Minibinder design against a Gimesia zinc-finger protein

The target is a transcription factor zinc-finger domain-containing protein from Gimesia, possibly just one domain of it.

Target sequence: MFYYIEELCPICRTGLIGFRMCSDNKTIALLCDECGSVWLNFEEISVESALFPESPEYYVEQLQSSLALSTGAKWATKDEIDTAGFTNLIAGESDSISD

Starting minibinder: MSNDEFLSVFASHVDDEEALRRIEEIRRELREAGAEDDRRLFWRLLRRNMEAFPSYYRLAILLYIKYMQ

Structure prediction before any mutation:
């Protein structure tokens, strides 16, 4: 289960962009559930602003943190999104159980 | 550009024999499924087949941006 924003992934044009709680258990980033592209600026979801961290950790230097489940990252809960102040960006929820 | 044409472009930038076999496996599976133009299946196969080649996977993303918008 994960919560996603309204914009469809501009990279693969098929993925949902979900709220990802990073391995620091503090920072929320945006992650495409299909291709793995990442956005840090919730106001600019574009090809130009995308980051492409590499498997298996999906480490993002700008965050000093990783997005892979194996590193402790996970899809953010509703409460975590609300606490971070992004409630109004939630467009829906998905039953995806992939990383 | 079609997924098949894209895979040919991607393969032209790859110099690893196992990675090249994995690229051909994507092509074969898309054809076998009758889904050569299916974007979701394409990305799932690409991710799966490039799992051992994270740098080539990232290259595929960059090439996809250039040629497939």
């Amino acid at each position: 289960m994960f919560y996603y924003i309204e914009e469809l992934c501009p990279i693969c044009r098929t993925g949902l962009i979900g709220f990802r709680m990073c391995s620091d258990n503090k920072t929320i980033a945006l992650l495409c559930d299909e291709c793995g592209s990442v956005w840090l600026n919730f106001e600019e979801i574009s090809v130009e602003s995308a980051l492409f961290p590499e498997s298996p950790e999906y480490y993002v230097e700008q965050l000093q943190s990783s997005l892979a489940l194996s590193t402790g990252a996970k899809w953010a809960t509703k409460d975590e999104i609300d606490t971070a102040g992004f409630t109004n960006l939630i467009a829906g929820e998905s039953d995806s159980i992939s990383d | 550009m079609s997924n098949d044409e894209f895979l040919s472009v991607f393969a032209s930038h790859v110099d690893d024999e196992e990675a090249l076999r994995r690229i051909e496996e994507i092509r074969r599976e898309l054809r076998e499924a009758g889904a050569e133009d299916d974007r979701r299946l394409f990305w799932r196969l690409l991710r799966r087949n490039m799992e051992a080649f994270p740098s080539y996977y990232r290259l595929a993303i960059l090439l996809y941006i250039k040629y497939m918008q």

All structures and all verdicts on binding here come from computer predictions of the interface, and none has been measured.

Trial 1 makes the swap E29L, and predicted affinity rises. The binder's Glu29 lies in helix 2 and has no consistent contact with the target, and neither does the leucine that replaces it, so the contacts do not explain the gain. Any effect is presumably indirect, perhaps through the binder's own fold. Leu29 is carried forward.

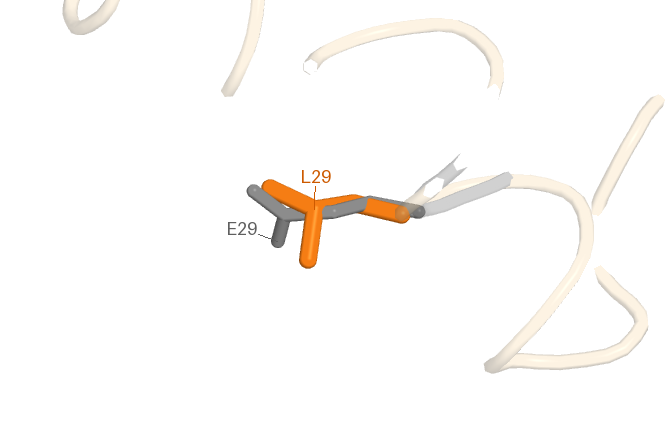
E29L, with the old side chain in gray and the new one in orange; target residues, blue in these close-ups, are too distant to appear here. Throughout, dashed lines are the polar contacts of just the one model drawn; only those that persist from model to model count as bonds in the text.

Trial 2 adds L62F to the best design so far, for a predicted loss. Leu62, in binder helix 4, rests against the target's Phe52, and phenylalanine does the same. Two aromatic rings can pair well, but the larger, stiffer side chain may fit this spot less comfortably. Leu62 stays.

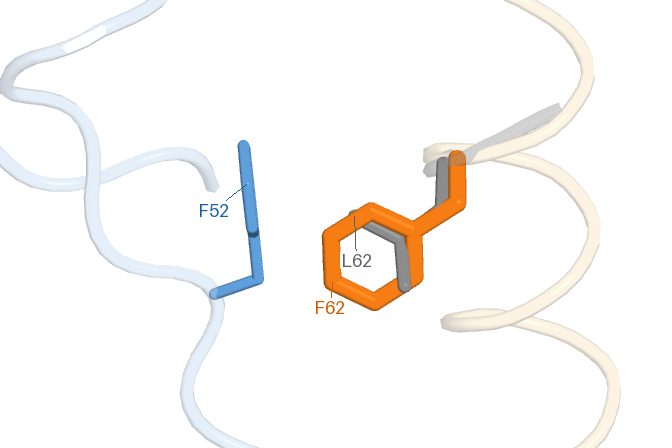
L62F beside the target's Phe52.

Trial 3 tries I61L, and computed binding goes down sharply. Ile61 is another helix 4 residue lying against the target's Phe52. Leucine keeps that contact and also reaches the target's Cys35. The two side chains are equally large and differ in where they branch, which suggests that shape matters more here than an added contact. The swap is dropped.

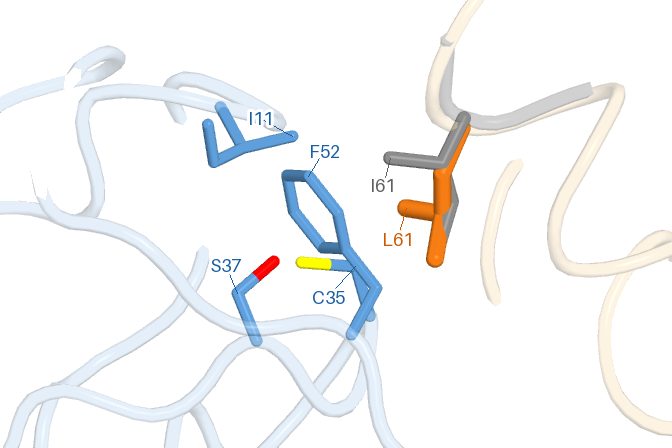
I61L among the target's Ile11, Cys35, Ser37 and Phe52.

In trial 4, S55R gives a better predicted binder. Ser55 in binder helix 4 only grazes the target's Glu54, and arginine comes no more firmly into contact. A positive charge near this acidic residue could help at a distance, but no salt bridge appears, so the reason is uncertain. Arg55 joins Leu29 in the best design so far.

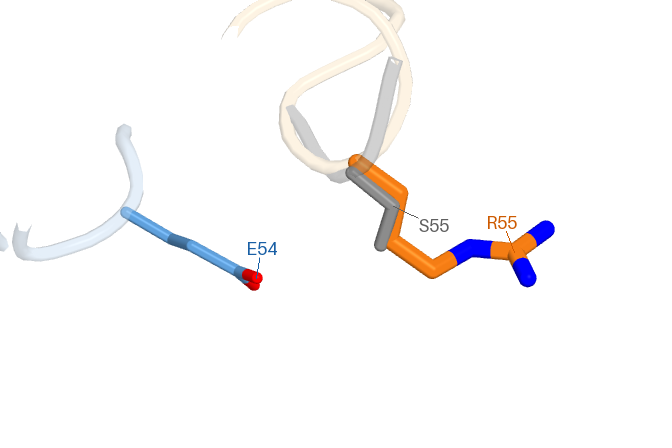
S55R near the target's Glu54.

Trial 5 returns to L62F, now with Arg55 present, and the predicted loss is large. As before, both leucine and phenylalanine meet the target's Phe52, so the contacts show no clear cause. A loss on both backgrounds supports the idea that the ring fits less well, and leucine is retained.

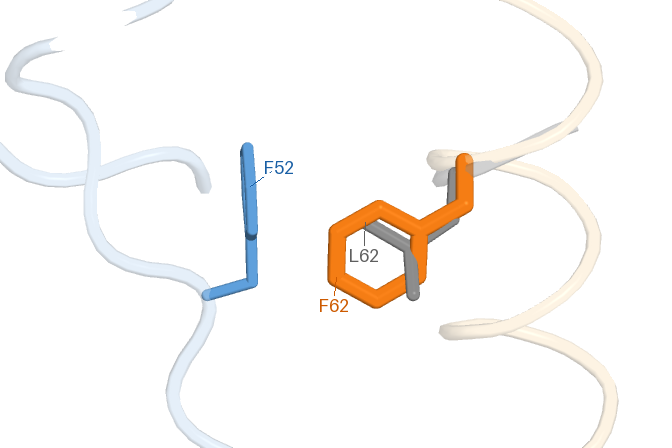
L62F and the target's Phe52, in the design carrying Arg55.

With Q69L in trial 6, the design is more likely to bind, by the model. Gln69, in the loop at the binder's C-terminus, hydrogen-bonds to the backbone of the target's Pro10. Leucine gives that up and settles against the target's Ile11 and Arg13. Elsewhere, the binder's Arg40 gains contact with the target's Thr14, while its Met68 loses a backbone hydrogen bond to Arg13. Covering nonpolar surface is plausibly worth more here than those polar links, which water can readily replace. Leu69 is kept alongside Leu29 and Arg55.

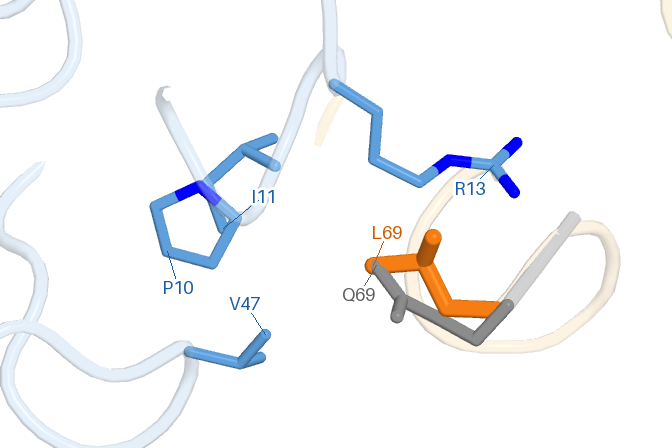
Q69L with the target's Pro10, Ile11, Arg13 and Val47.

Trial 7 tests R58E, and predicted affinity falls steeply. The binder's Arg58, in helix 4, lies along the target's Phe52 and Glu54. With glutamate there, the model cannot place the binder reliably, so there are no new contacts to read. The swap shortens the side chain and reverses its charge, probably setting up repulsion with Glu54. Arg58 remains.

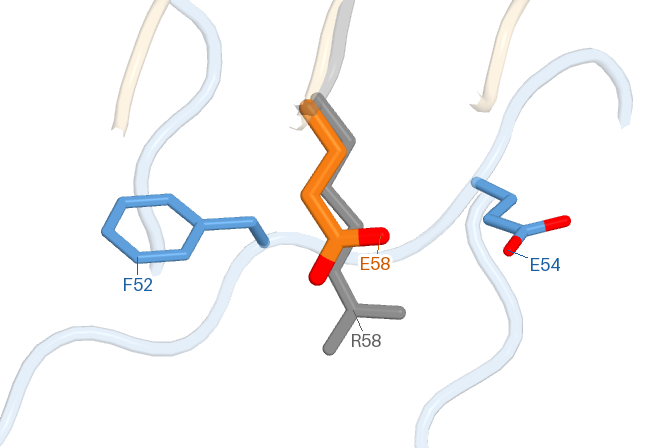
R58E next to the target's Phe52 and Glu54.

Trial 8, L69R, yields a much poorer predicted binder. Where the binder's leucine nestles against the target's Ile11 and Arg13, arginine leaves Ile11 and only brushes Arg13. A new salt bridge between the binder's Arg47 and the target's Asp99 does not make up for it. The likely costs are lost hydrophobic contact and a positive charge brought near another arginine. Leu69 stays.

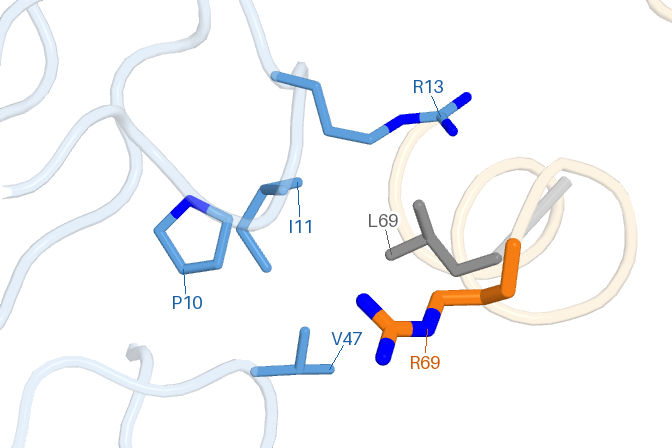
L69R with the target's Pro10, Ile11, Arg13 and Val47.

Trial 9 makes the swap R47Y, and computed binding goes down a long way. Arg47, in binder helix 3, hydrogen-bonds to the backbone of the target's Asp33 and Glu34 and to the target's Tyr58. Tyrosine holds no lasting contact at all, and the binder's Arg39 also loses its bond to the backbone of the target's Arg13. Arginine's flexible reach and several hydrogen-bond donors seem to suit this acidic loop in a way a single hydroxyl cannot. The swap is discarded.

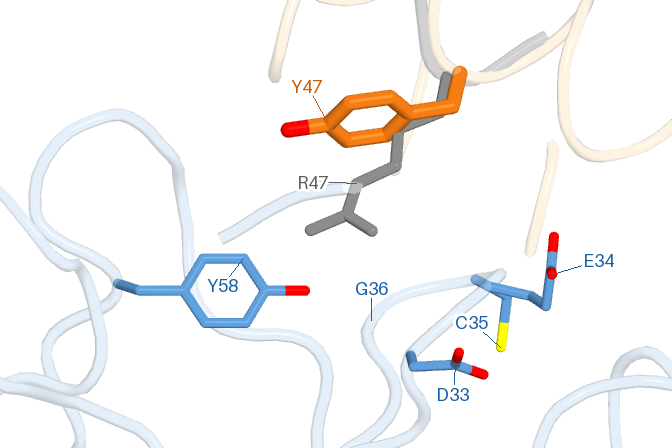
R47Y facing the target's Asp33, Glu34, Cys35, Gly36 and Tyr58.

Y57I in trial 10 brings a large predicted loss. Tyr57, in binder helix 4, forms a hydrogen bond with the backbone of the target's Cys35. Isoleucine is shorter and has no polar group to offer, and the variant's position on the target becomes uncertain. Either the ring or its hydroxyl could be what is missed. Tyr57 is retained.

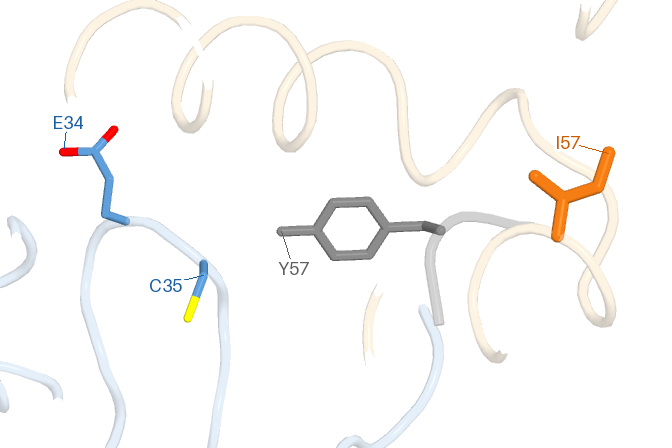
Y57I laid onto the earlier design's pose, near the target's Glu34 and Cys35.

Trial 11 introduces R39F, leaving the design far less likely to bind, by the model. Arg39, in binder helix 3, presses against the target's Arg13 and Thr14 and hydrogen-bonds to the Arg13 backbone, despite the nearby like charge. Phenylalanine removes that repulsion and still touches both residues, but cannot make the bond. The binder's Arg58 also slips away from the target's Glu54. The backbone bond appears to outweigh the charge penalty, and Arg39 stays.

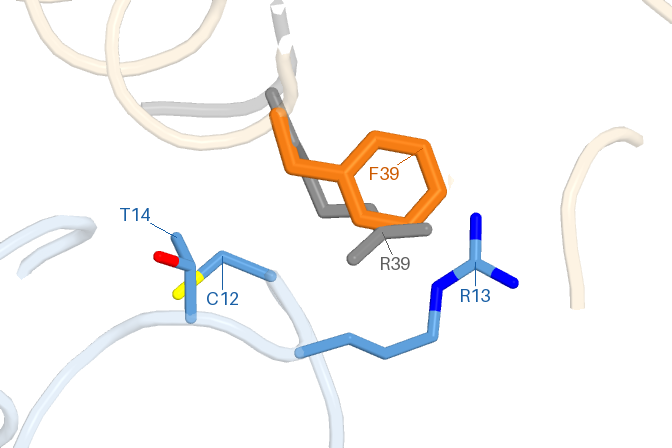
R39F against the target's Cys12, Arg13 and Thr14.

Trial 12 tries Y57R, and predicted affinity falls heavily. Arginine could in principle donate a hydrogen bond to the backbone of the target's Cys35, as the binder's tyrosine does, yet the model finds no dependable arrangement for the complex. A long polar side chain is apparently not enough, and the rigid ring may be needed to position the bond. The swap is dropped.

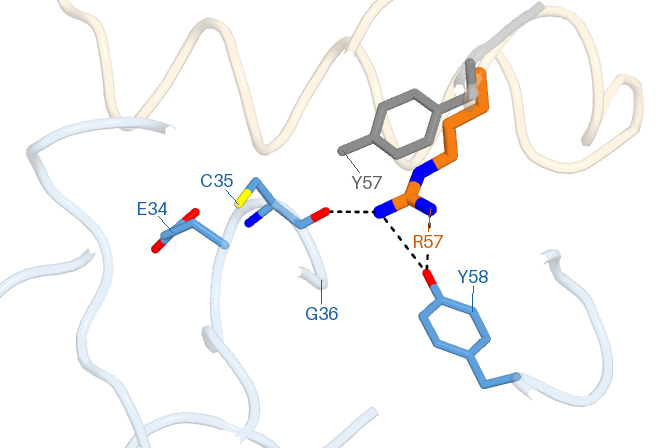
R in place of Y at position 57 (Y57R), near the target's Glu34, Cys35, Gly36 and Tyr58.

In trial 13, Y57F makes a far poorer predicted binder. The binder's phenylalanine still touches the target's Cys35, but the hydrogen bond to its backbone is gone. Since only the hydroxyl is removed, this is the most direct evidence that the bond matters. Together with the isoleucine and arginine variants, it suggests that the site wants a hydroxyl held out on a ring. Tyr57 remains.

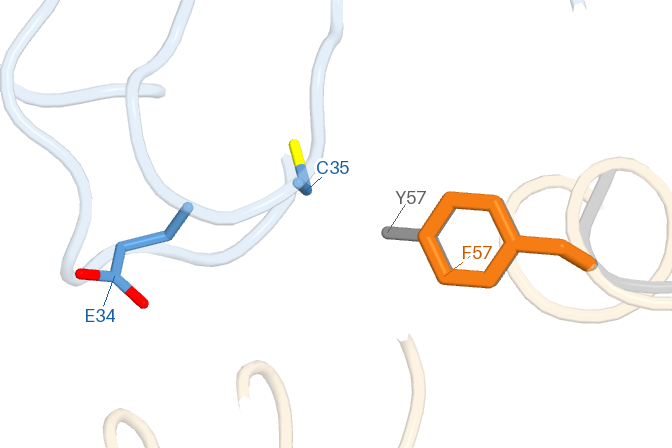
Y57F beside the target's Glu34 and Cys35.

Trial 14 tests R39Y, and computed binding goes down. The binder's tyrosine keeps contact with the target's Arg13 and Thr14 and hydrogen-bonds to Arg13, though no longer to its backbone. The binder's Tyr64 also comes to lean on Arg13. The loss is milder than with phenylalanine, as might be expected if the new bond partly replaces the old one. Arg39 is kept.

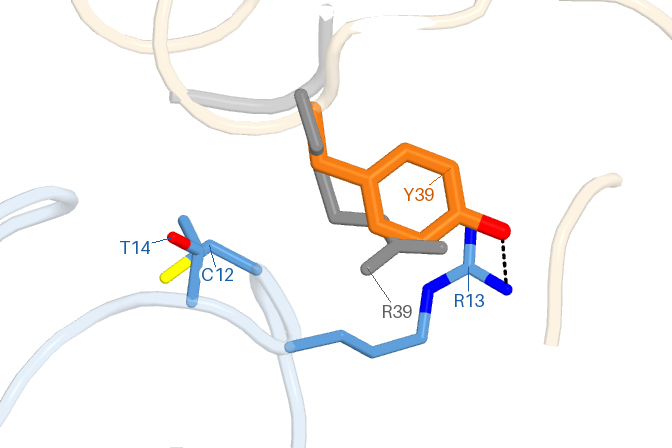
R39Y against the target's Cys12, Arg13 and Thr14.

With R44N in trial 15, the predicted loss is severe. Arg44, in binder helix 3, lies against the target's Glu34 and forms a salt bridge with it. Asparagine is neutral and much shorter, and the model no longer settles on a trustworthy binding position. Losing the charge pair is the probable cause, and the swap is set aside.

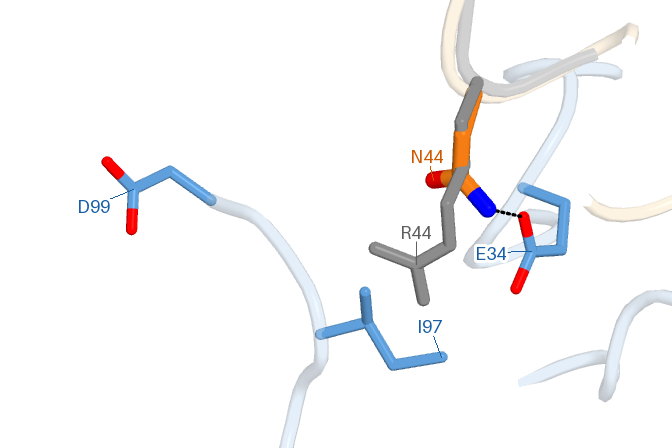
R44N with the target's Glu34, Ile97 and Asp99.

Trial 16 makes the swap L69F, and the design is much less likely to bind, by the model. Phenylalanine keeps the leucine's contacts with the target's Ile11 and Arg13 and adds Val47. Backbone hydrogen bonds also appear from the binder's Glu51 to the target's Ser55 and from its Met68 to the target's Arg13. These gains do not account for the result, though the bulkier ring may shift the binder into a less favorable fit. Leu69 stays.

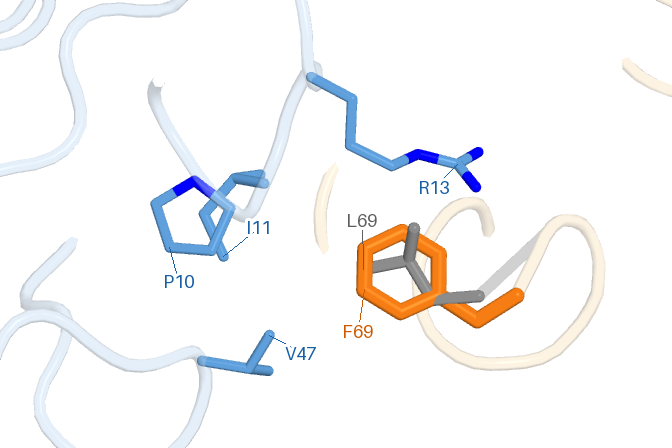
L69F with the target's Pro10, Ile11, Arg13 and Val47.

Trial 17 tries R44K, and predicted affinity is essentially unchanged. The binder's lysine preserves the salt bridge with the target's Glu34, without arginine's additional close packing. Set beside the asparagine result, this suggests that a positive charge with enough reach is what counts. With no clear gain, Arg44 is retained.

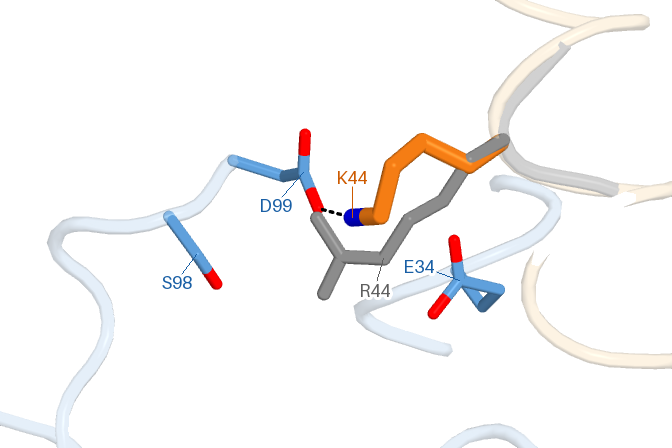
R44K with the target's Glu34, Ser98 and Asp99.

The best design overall is the one from trial 6, carrying E29L+S55R+Q69L. It is a far better predicted binder than the starting design, and the model is confident of its interface.

Final sequence: MSNDEFLSVFASHVDDEEALRRIEEIRRLLREAGAEDDRRLFWRLLRRNMEAFPRYYRLAILLYIKYML

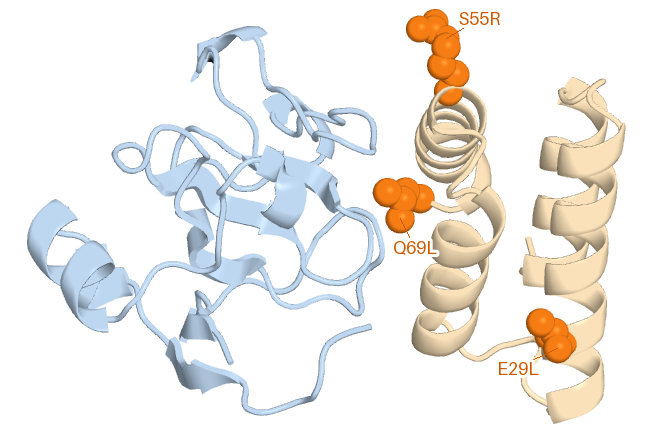
The final complex, with the target in pale blue, the binder in pale orange and the side chains that differ from the start as orange spheres.

For this target, the predictions favor a binder with basic side chains on helix 3 and closely fitted nonpolar ones on helix 4. The target's loop from Asp33 to Cys35 is best met by arginine or lysine at binder position 44 for the salt bridge, and by Arg47 and Tyr57 for hydrogen bonds to its backbone. The binder's Arg39 serves the backbone of the target's Arg13 in the same way.

Around the target's Phe52, the predictions favor Ile61, Leu62 and Arg58 on the binder, and against Ile11 and Arg13 they favor a leucine at position 69. Arg55 and Leu29 also raise predicted affinity, for less clear reasons. The binder's Trp43, against Cys12 and Cys35, and its Ile65, against Ile11, Val47 and Phe52, contribute to the interface but are untested.

By the same predictions, the changes to avoid are aromatic rings at binder positions 39, 47, 62 and 69, glutamate at 58, arginine at 69, a short neutral residue at 44, and even the small steps from Tyr57 to phenylalanine and from Ile61 to leucine. Extra contacts alone are no guarantee of a predicted gain.